The target is a DUF6922 domain-containing protein from Bacteroidota: MDLTLRPNLFWDVDVQTIDLQKHKTSVIERIVTRGRWTEFLEILQFYGKPTVKEVMLNARWLDKRTLAFCSAIFNTPSSEFRCYKLAQLNPEHWDY

The starting binder is an antibody Fv: VH: EVTLKESGPALVKPTQTLTLTCTFSGFSLESTDLAIGWIRQPPGKALEWLANINYEDWENYNPSLKNRLTISKDTSKNQVVLTMTNMDPVDTATYYCARRYEHSVDVWGQGTMVTVSS VL: DIQMTQSPSSLSASVGDRVTITCLASEDLDGQLAWYQQKPGKAPKLLIYAASNLQSGVPSRFSGSGSGTDYTLTISSLQPEDFATYYCQQGQRGRLTFGGGTKVEIK

Computed backbone of the complex, before any changes:
Amino acid sequence: MDLTLRPNLFWDVDVQTIDLQKHKTSVIERIVTRGRWTEFLEILQFYGKPTVKEVMLNARWLDKRTLAFCSAIFNTPSSEFRCYKLAQLNPEHWDY
Amino acid sequence: EVTLKESGPALVKPTQTLTLTCTFSGFSLESTDLAIGWIRQPPGKALEWLANINYEDWENYNPSLKNRLTISKDTSKNQVVLTMTNMDPVDTATYYCARRYEHSVDVWGQGTMVTVSS
Amino acid sequence: DIQMTQSPSSLSASVGDRVTITCLASEDLDGQLAWYQQKPGKAPKLLIYAASNLQSGVPSRFSGSGSGTDYTLTISSLQPEDFATYYCQQGQRGRLTFGGGTKVEIK
């Protein structure tokens, strides 16, 4: 099953060069952060919910809206996310 | 304050390799919205994009300069490095470090003039 | 490759004039076009992003419009500090392409 990757969502790469397995971290982070609901559902089906959750847990930075979304959708406290933990170490740059 | 500062040689001989370093501050290259790149401008001529790199080390290069460019980053030093091989007098230009915010360049370095001459 | 054709290549105008610069792209940019101002000896400065959005700190006399392949930068009342070269730019597929530039000179 292929994913449809919108070129403007992946502004920093030619989407034809993306390897969906090699570049899964970028694909998942981009779609969860900036994608549409239907695109989010597509990556859940393609990669599996545990993989998508693991990628988002390990993201170094998420905006406040995305962190809240991931916390809710994965039923996981914000404090378990890497981006939240990193923000505690350097609060002048992040505020969740 | 977001800043980008270019460093490297002002003079390079033909056939030599140019190495330029961009040191950035005031932000981290960890967002999906950002990339750091290089743009040059020969004297009196238009802007020409060279390369950019994002936080995942996705690299893009100007196709017409294929095989002459390498871009890399050192996140521990907040640096992005451009290497350009086989320099020629036509490569004489001001070289700018540039921060991309999605499809546009929102922060420019002051630029560094590189002259390629015997 | 996306080609960007910018016109005119130069123009002369007086303080207070309305100035219009156009940029034609070889492909639909989906509104993702930027405009830059560059003064001699200086780095370019972002004026307009995503066709019509004014960058912070840019005077409101600057505006952008257009869609698809056709885009326009307008300076509603030219000021002395606006004499510069202007560039359009697209950023699709990880690449940047600049127009050839428009030099705005005092008449």
């Amino acid at each position: 099953m292929d994913l449809t990757l919108r070129p403007n969502l992946f502004w920093d790469v030619d989407v034809q060069t993306i390897d969906l397995q090699k570049h899964k971290t970028s694909v998942i982070e981009r779609i969860v952060t900036r994608g549409r609901w239907t695109e989010f559902l597509e990556i859940l089906q393609f990669y599996g919910k545990p993989t998508v959750k693991e990628v988002m847990l390990n993201a170094r930075w998420l905006d406040k809206r995305t962190l809240a979304f991931c916390s809710a959708i994965f039923n996981t406290p914000s404090s378990e996310f890497r981006c939240y933990k990193l923000a505690q170490l350097n609060p002048e740059h992040w505020d969740y | 304050e977001v800043t980008l500062k270019e460093s490297g040689p002002a003079l390079v001989k033909p056939t030599q390799t140019l190495t330029l370093t961009c040191t950035f501050s005031g932000f981290s290259l960890e967002s999906t919205d950002l990339a750091i790149g290089w743009i040059r401008q020969p004297p009196g001529k238009a802007l020409e994009w060279l390369a950019n790199i994002n936080y995942e080390d996705w690299e893009n290069y100007n196709p017409s300069l294929k095989n002459r460019l390498t871009i890399s980053k050192d996140t521990s030093k907040n640096q992005v490095v451009l290497t350009m091989t086989n320099m020629d007098p036509v490569d004489t230009a001001t070289y700018y470090c540039a921060r991309r915010y999605e499809h546009s360049v929102d922060v420019w370095g002051q630029g560094t003039m590189v002259t390629v001459s015997s | 490759d996306i080609q960007m054709t910018q016109s005119p290549s130069s123009l002369s105008a007086s303080v207070g004039d309305r100035v219009t610069i156009t940029c034609l792209a070889s492909e639909d940019l989906d509104g993702q076009l930027a405009w830059y101002q560059q003064k001699p000896g200086k780095a370019p400065k972002l004026l307009i992003y995503a066709a019509s959005n004014l960058q912070s700190g840019v005077p409101s006399r600057f505006s952008g419009s257009g869609s698809g392949t056709d885009y326009t930068l307008t300076i509603s009342s030219l000021q002395p500090e606006d004499f510069a070269t202007y560039y359009c730019q697209q950023g699709q597929r990880g690449r940047l392409t600049f127009g050839g530039g428009t030099k705005v000179e005092i008449k």

Binder residues are marked HC (heavy chain) or LC (light chain), and unmarked residues belong to the target. Numbering is sequential along each chain and follows no antibody scheme.

The site centers on a loop running from Trp11 to Asp14, which both chains contact, as they do nearby Asn8. The heavy chain also covers a helical face bearing Ser26, Glu29, Arg30 and Arg34, and reaches Arg60 and Trp61 in another loop. All structures and binding outcomes here are computed rather than measured.

## Candidate 1

HC Thr32 to Pro alters a CDR-H1 residue that rests on Arg30 and hydrogen-bonds to Trp11 through its backbone. LC Gln32 to Ile replaces one that grazes Asn8. Predicted affinity stays about level with the starting design, which is retained.

The proline keeps the backbone bond but leaves Arg30. The isoleucine packs against Asn8, while LC Asp30 loses its hydrogen bond there, so gains and losses may cancel.

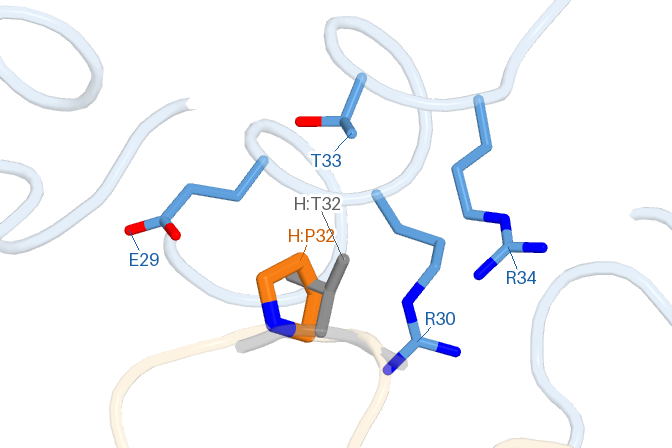
HC Thr32 to Pro near Arg30 and Thr33, with the old side chain gray, the new one orange and target residues blue. The close-ups each come from a single predicted structure, whose polar contacts are dashed; the text follows the consensus of the predictions, so the two can differ.

## Candidate 2

HC Trp58 to Ile removes a CDR-H2 ring lying across Phe10, Val13, Ile18, His23 and Ser26. HC His103 to Tyr changes a CDR-H3 contact with Asn8 and Trp11. Introducing the pair leaves predicted affinity about the same, and neither is kept.

The isoleucine packs only against Asp12, while the tyrosine stays on Trp11 and bonds to the Asn8 backbone. The contacts do not explain why losing so much packing is tolerated.

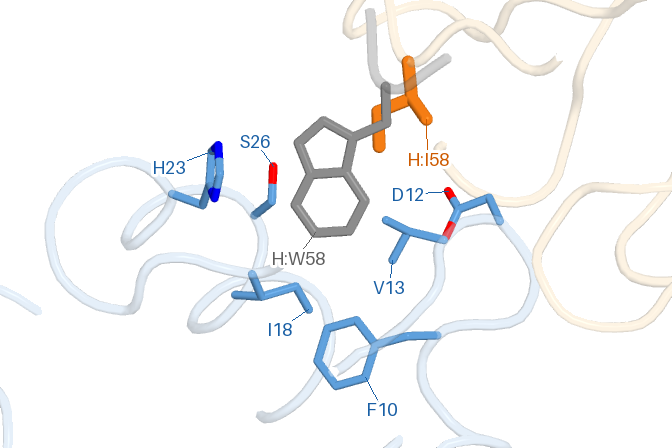
HC Trp58 to Ile, with Phe10, Asp12, Val13, Ile18, His23 and Ser26.

## Candidate 3

HC Leu34 to Ala trims a residue that brushes Trp11, and HC Tyr55 to Arg replaces a hydrogen-bond partner of Glu29. Modelled binding holds steady, and the starting design stays.

The arginine forms a salt bridge with Glu29, and the alanine makes no lasting contact. HC Thr32 and HC Ala35 lose their contacts with Trp11, which may offset the new charge pair.

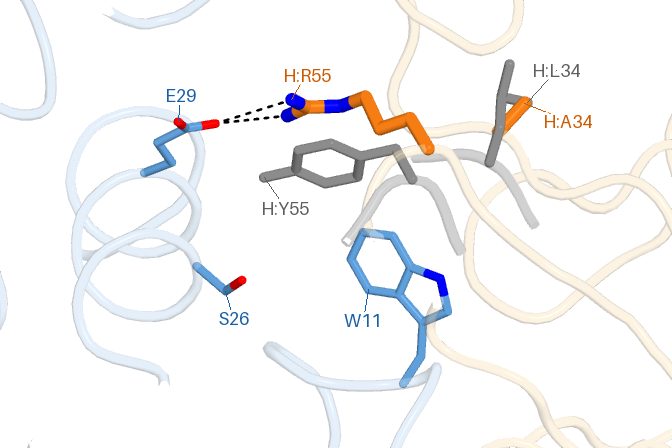
HC Tyr55 to Arg and HC Leu34 to Ala, with Trp11, Ser26 and Glu29.

## Candidate 4

HC Asn60 to Phe replaces a hydrogen-bond partner of the Asp12 backbone. HC Arg100 to Val and HC Glu102 to Trp change residues lying against Trp11, the glutamate also pairing with Arg34. Together they are predicted to be severely detrimental and are discarded.

No reliable pose emerges. Disturbing the surroundings of Trp11 is a plausible cause, but no single mutation can be blamed.

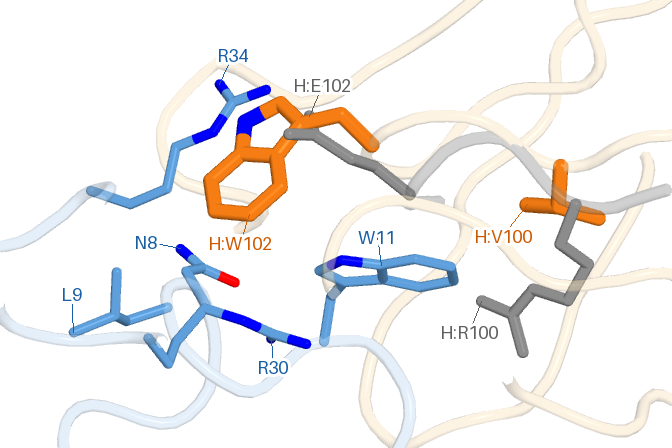
HC Glu102 to Trp and HC Arg100 to Val, with Asn8, Trp11 and Arg34.

## Candidate 5

HC Tyr55 to Phe removes the hydroxyl that bonds to Glu29, while HC Arg100 to Ile and LC Arg93 to Ile change contacts with Trp11 and Asp14, respectively. Predicted affinity falls sharply, and the set is dropped.

The binder cannot be placed with confidence. Each mutation strips away a polar group, which may suit this charged surface poorly.

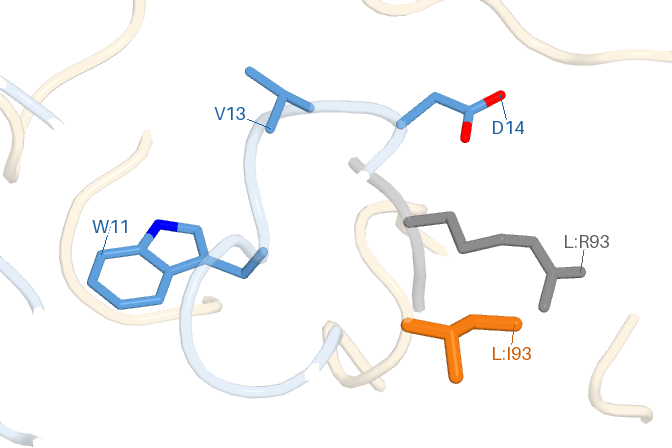
LC Arg93 to Ile, with Trp11, Val13 and Asp14.

## Candidate 6

LC Gln92 to Tyr enlarges a CDR-L3 residue that only skims Asn8 and Trp11. Introducing it leaves predicted affinity essentially unchanged, and it is not adopted.

The ring settles against Pro7 and Asn8, but the salt bridges from HC Glu30 to Arg60 and HC Asp33 to Arg34 disappear. The added packing seems to be paid for elsewhere.

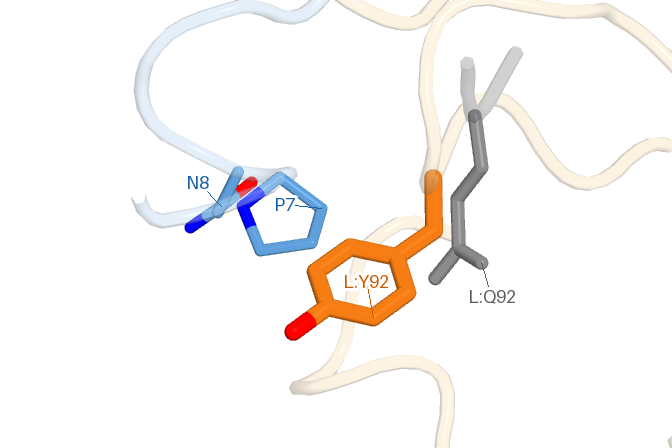
LC Gln92 to Tyr, with Pro7 and Asn8.

## Candidate 7

HC Tyr101 to His alters a marginal contact with Arg34, and LC Arg93 to Asn shortens a side chain resting on Asp14. Modelled binding improves, making this the best design so far.

LC Asn93 forms main-chain hydrogen bonds with Pro7 and Phe10, bonds to the Val15 backbone, and packs against Pro7 and Asp14. The histidine has no stable contact. A closer fit of CDR-L3 may outweigh the loss of heavy-chain salt bridges to Arg34 and Arg60, although neither mutation is tested alone.

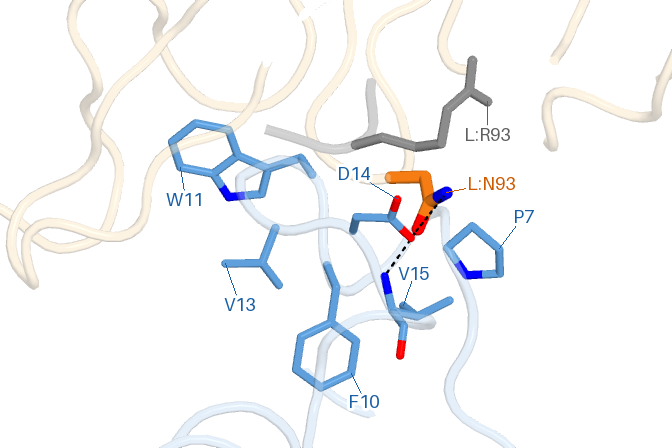
LC Arg93 to Asn, with Pro7, Phe10, Asp14 and Val15.

## Candidate 8

HC Ser31 to Asn changes a residue now touching Tyr96. HC Thr32 to Leu and LC Gly91 to Asn enlarge residues that graze Trp11, the threonine also skimming Arg30 and Arg34. The combination is predicted to be beneficial and is carried forward.

The pose shifts. HC Asn31 stays on Tyr96, HC Leu32 packs against Thr33, LC Asn91 bonds to the Trp11 backbone, and the salt bridges to Arg34 and Arg60 return. Filling loosely occupied space probably helps, though the credit cannot be divided.

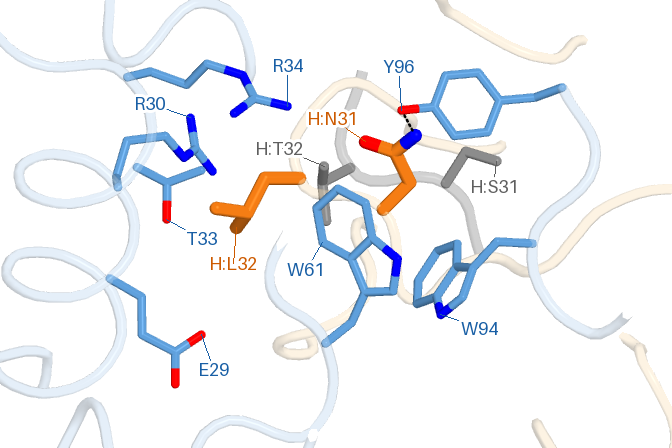
HC Thr32 to Leu and HC Ser31 to Asn, with Arg30, Thr33, Arg34 and Tyr96.

## Candidate 9

HC Ser28 to Asp puts a charge at a faint contact with His93 and Trp94, and HC Glu30 to Asp shortens the salt-bridge partner of Arg60. Predicted affinity is maintained relative to the best design so far, which stands.

HC Asp28 hydrogen-bonds to His93, while HC Asp30 lets go of Arg60. One polar interaction appears to substitute for another.

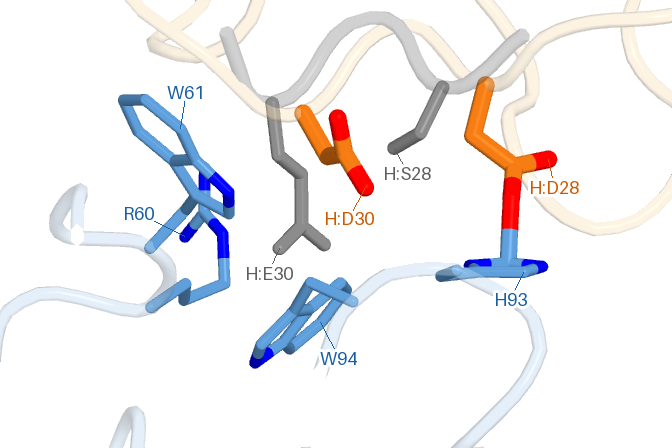
HC Glu30 to Asp and HC Ser28 to Asp, with Arg60, Trp61 and His93.

## Candidate 10

HC Glu30 to Asp, HC Leu32 to Thr and LC Asn93 to Lys alter contacts with Arg60, Thr33 and Asp14, respectively. Introducing them keeps predicted affinity about level, and none is retained.

Here the aspartate holds Arg60. The threonine loosens from Thr33, while the lysine adds a main-chain bond with Asp14 and HC Glu102 pairs with Arg34, perhaps in compensation.

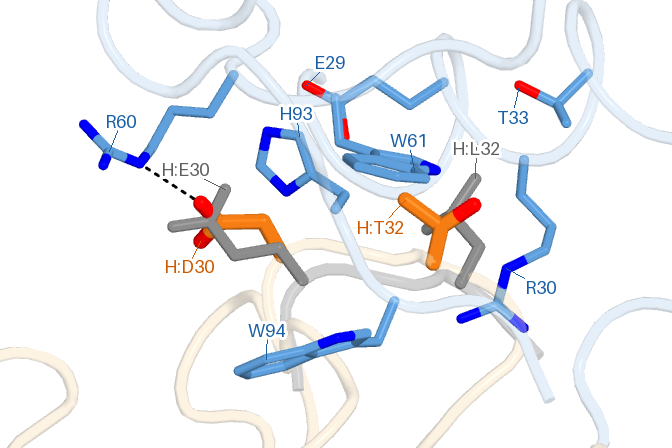
HC Leu32 to Thr and HC Glu30 to Asp, with Arg30, Thr33 and Arg60.

## Candidate 11

HC Glu30 to Asp, by itself, shortens the acid paired with Arg60. Modelled binding holds steady, and the glutamate stays.

The aspartate loses the salt bridge and merely brushes Trp61, while HC Leu32 gains packing against Arg30. The bridge may be worth little, as is common for ion pairs exposed to water.

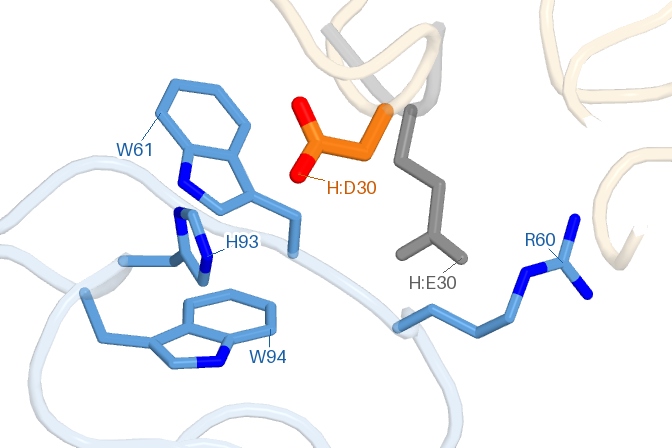
HC Glu30 to Asp, with Arg60 and Trp61.

## Candidate 12

HC Glu30 to Asp and HC Asp33 to Ser change the salt-bridge partners of Arg60 and Arg34. LC Asn91 to Asp replaces the amide bonded to the Trp11 backbone. The set is predicted to be detrimental and is dropped.

The serine offers Arg34 only a hydrogen bond, and both new aspartates make slight contact. Since the first mutation is neutral alone, the others are likelier causes: serine lacks the charge, and a carboxylate cannot donate a hydrogen bond as an amide can.

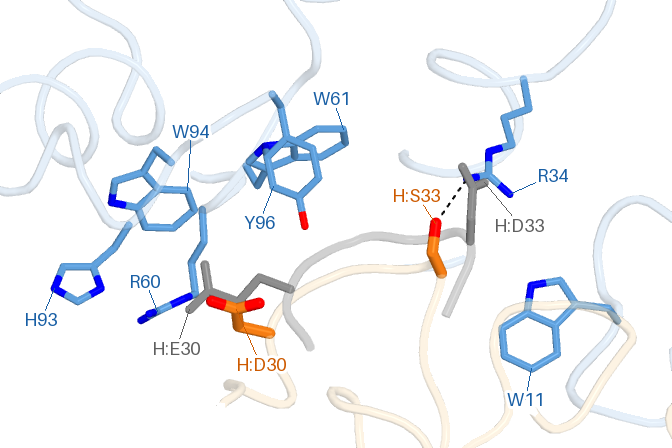
HC Glu30 to Asp and HC Asp33 to Ser, with Trp11, Arg34 and Arg60.

## Candidate 13

HC Asn31 to Tyr puts a ring in place of an amide resting on Tyr96. Computed affinity is maintained, and the asparagine stays.

The tyrosine lies against Trp61 instead, apparently an even trade between aromatic neighbors.

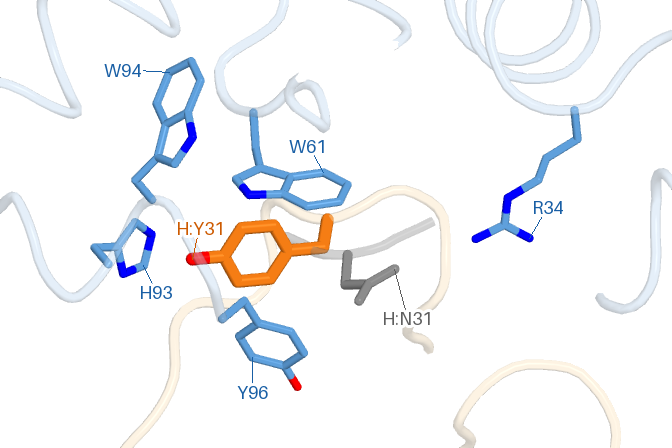
HC Asn31 to Tyr, with Trp61, Trp94 and Tyr96.

## Candidate 14

HC Asn60 to Gly removes the side chain bonded to the Asp12 backbone, and HC His103 to Asp replaces a ring against Asn8 and Trp11. LC Gly94 to Asp adds a side chain where the binder skims Trp11, Asp12 and Val13. Introducing them greatly lowers predicted affinity, and all are discarded.

There is no dependable pose to inspect. Lost packing or repulsion from Asp12 and Asp14 could be responsible.

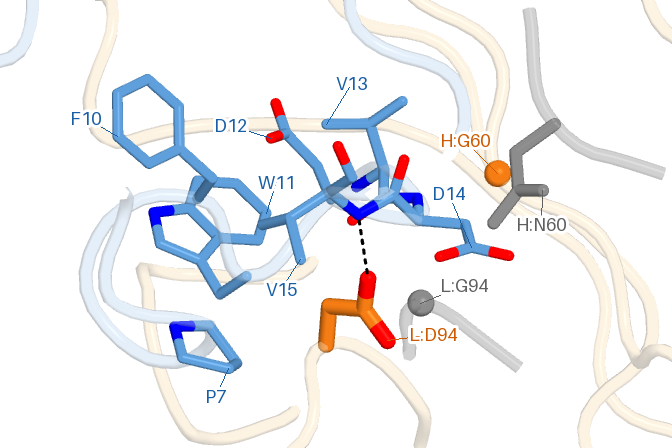
LC Gly94 to Asp and HC Asn60 to Gly, with Trp11, Asp12, Val13 and Asp14.

## Candidate 15

HC Glu30 to Asp shortens the partner of Arg60, and HC Asn60 to Gln lengthens the amide bonded to the Asp12 backbone. Modelled binding improves over the best design so far, and both are carried forward.

The aspartate keeps its salt bridge, while the glutamine only grazes Asp12, Val13 and Asp14. HC Leu32 gains packing against Arg30, and HC Asn54 against Asp12. Because the aspartate is neutral alone, the gain probably involves the glutamine, although its own contacts do not explain it.

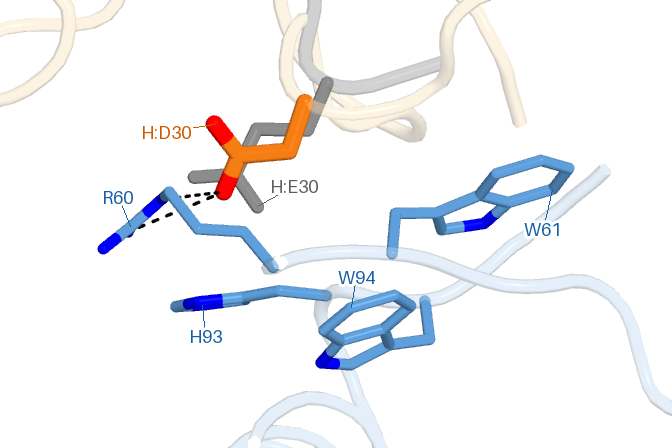
HC Glu30 to Asp, with Arg60, Trp61, His93 and Trp94.

## Candidate 16

HC Asp30 to Leu removes the charge facing Arg60, and LC Gly94 to Arg enlarges a residue whose backbone now bonds to that of Trp11. The pair is predicted to be strongly detrimental and is rejected.

The leucine still touches Arg60, without a salt bridge. The arginine lies against Val13 and Asp14 but loses the backbone bond. As losing the Arg60 bridge is tolerated elsewhere, crowding at LC position 94 is the likelier cause, though unproven.

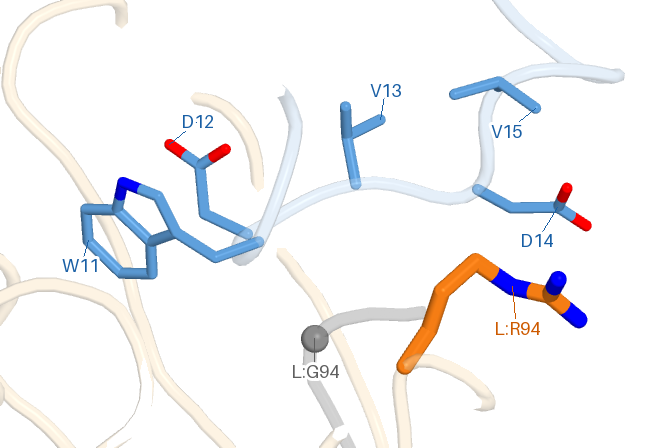
LC Gly94 to Arg, with Trp11, Val13 and Asp14.

## Candidate 17

HC Glu56 to Arg reverses the charge of a CDR-H2 residue that touches Ser26 and sits close to Glu29. Predicted affinity increases greatly, and this becomes the best design so far.

The arginine forms a salt bridge with Glu29. HC Tyr55 now packs against Glu29, and the HC Leu32 backbone bonds to Arg30. Turning repulsion into attraction probably accounts for the size of the gain.

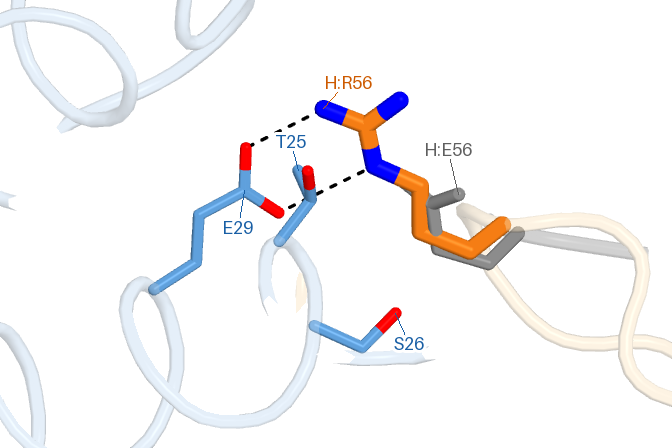
HC Glu56 to Arg, with Thr25, Ser26 and Glu29.

## Candidate 18

HC Leu32 to Val shortens a side chain spanning Glu29, Arg30 and Thr33, and HC His101 to Pro alters a CDR-H3 residue with no lasting contact. Introducing them sharply lowers predicted affinity, and neither is kept.

The valine trades packing against Arg30 for Trp61, the proline grazes Trp11, and HC Asp33 comes close to the like-charged Asp63. That repulsion, or proline's constraint on the loop, may explain the loss.

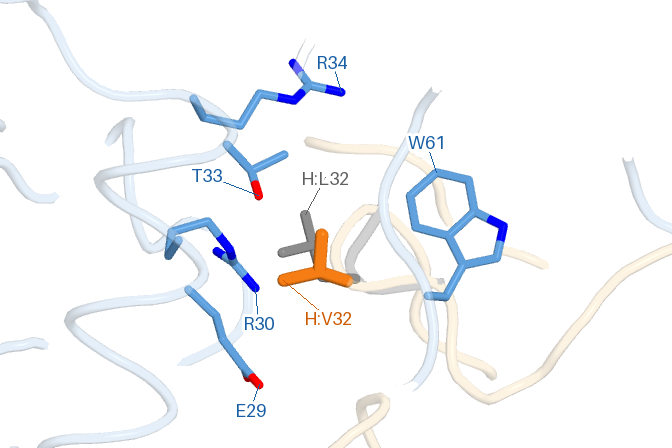
HC Leu32 to Val, with Glu29, Arg30, Thr33 and Trp61.

## What the predictions favor

Candidate 17 is the best design overall, with predicted binding far better than at the start: VH: EVTLKESGPALVKPTQTLTLTCTFSGFSLDNLDLAIGWIRQPPGKALEWLANINYRDWEQYNPSLKNRLTISKDTSKNQVVLTMTNMDPVDTATYYCARRHEHSVDVWGQGTMVTVSS VL: DIQMTQSPSSLSASVGDRVTITCLASEDLDGQLAWYQQKPGKAPKLLIYAASNLQSGVPSRFSGSGSGTDYTLTISSLQPEDFATYYCQQNQNGRLTFGGGTKVEIK

It carries HC Glu30 to Asp, HC Ser31 to Asn, HC Thr32 to Leu, HC Glu56 to Arg, HC Asn60 to Gln, HC Tyr101 to His, LC Gly91 to Asn and LC Arg93 to Asn.

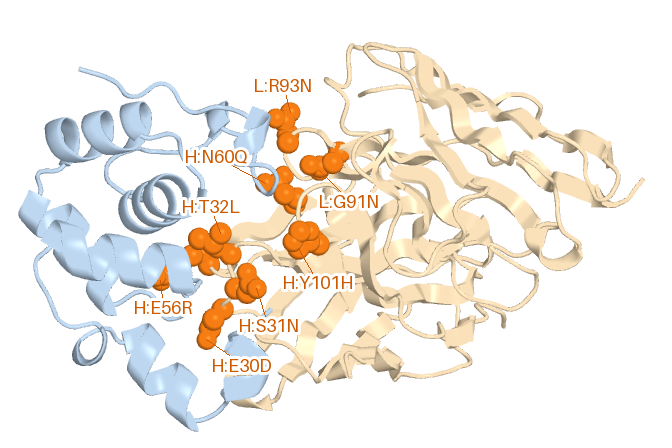
The final complex, with the target pale blue, the binder pale orange and side chains that differ from the start as orange spheres.

The predictions favor matched charges along the target's helix. The clearest case is arginine at HC 56, facing Glu29, with weaker support for an acid at HC 33, facing Arg34. HC Leu32 supplies packing across the same helix.

At the Trp11 loop, they favor HC Ala35, HC Arg100, HC Glu102 and HC His103 around the tryptophan, with small amides at LC 91 and LC 93 and glycine at LC 94 fitting close to the loop. Glutamine appears to suit HC 60. HC 31 and HC 58 seem more permissive, and the Arg60 salt bridge looks dispensable.

The main thing to avoid is an acid at HC 56. On the evidence of combined mutations only, the predictions also disfavor branched hydrophobic residues at HC 100, proline at HC 101, charged side chains at LC 94, and new acids facing the Trp11 loop.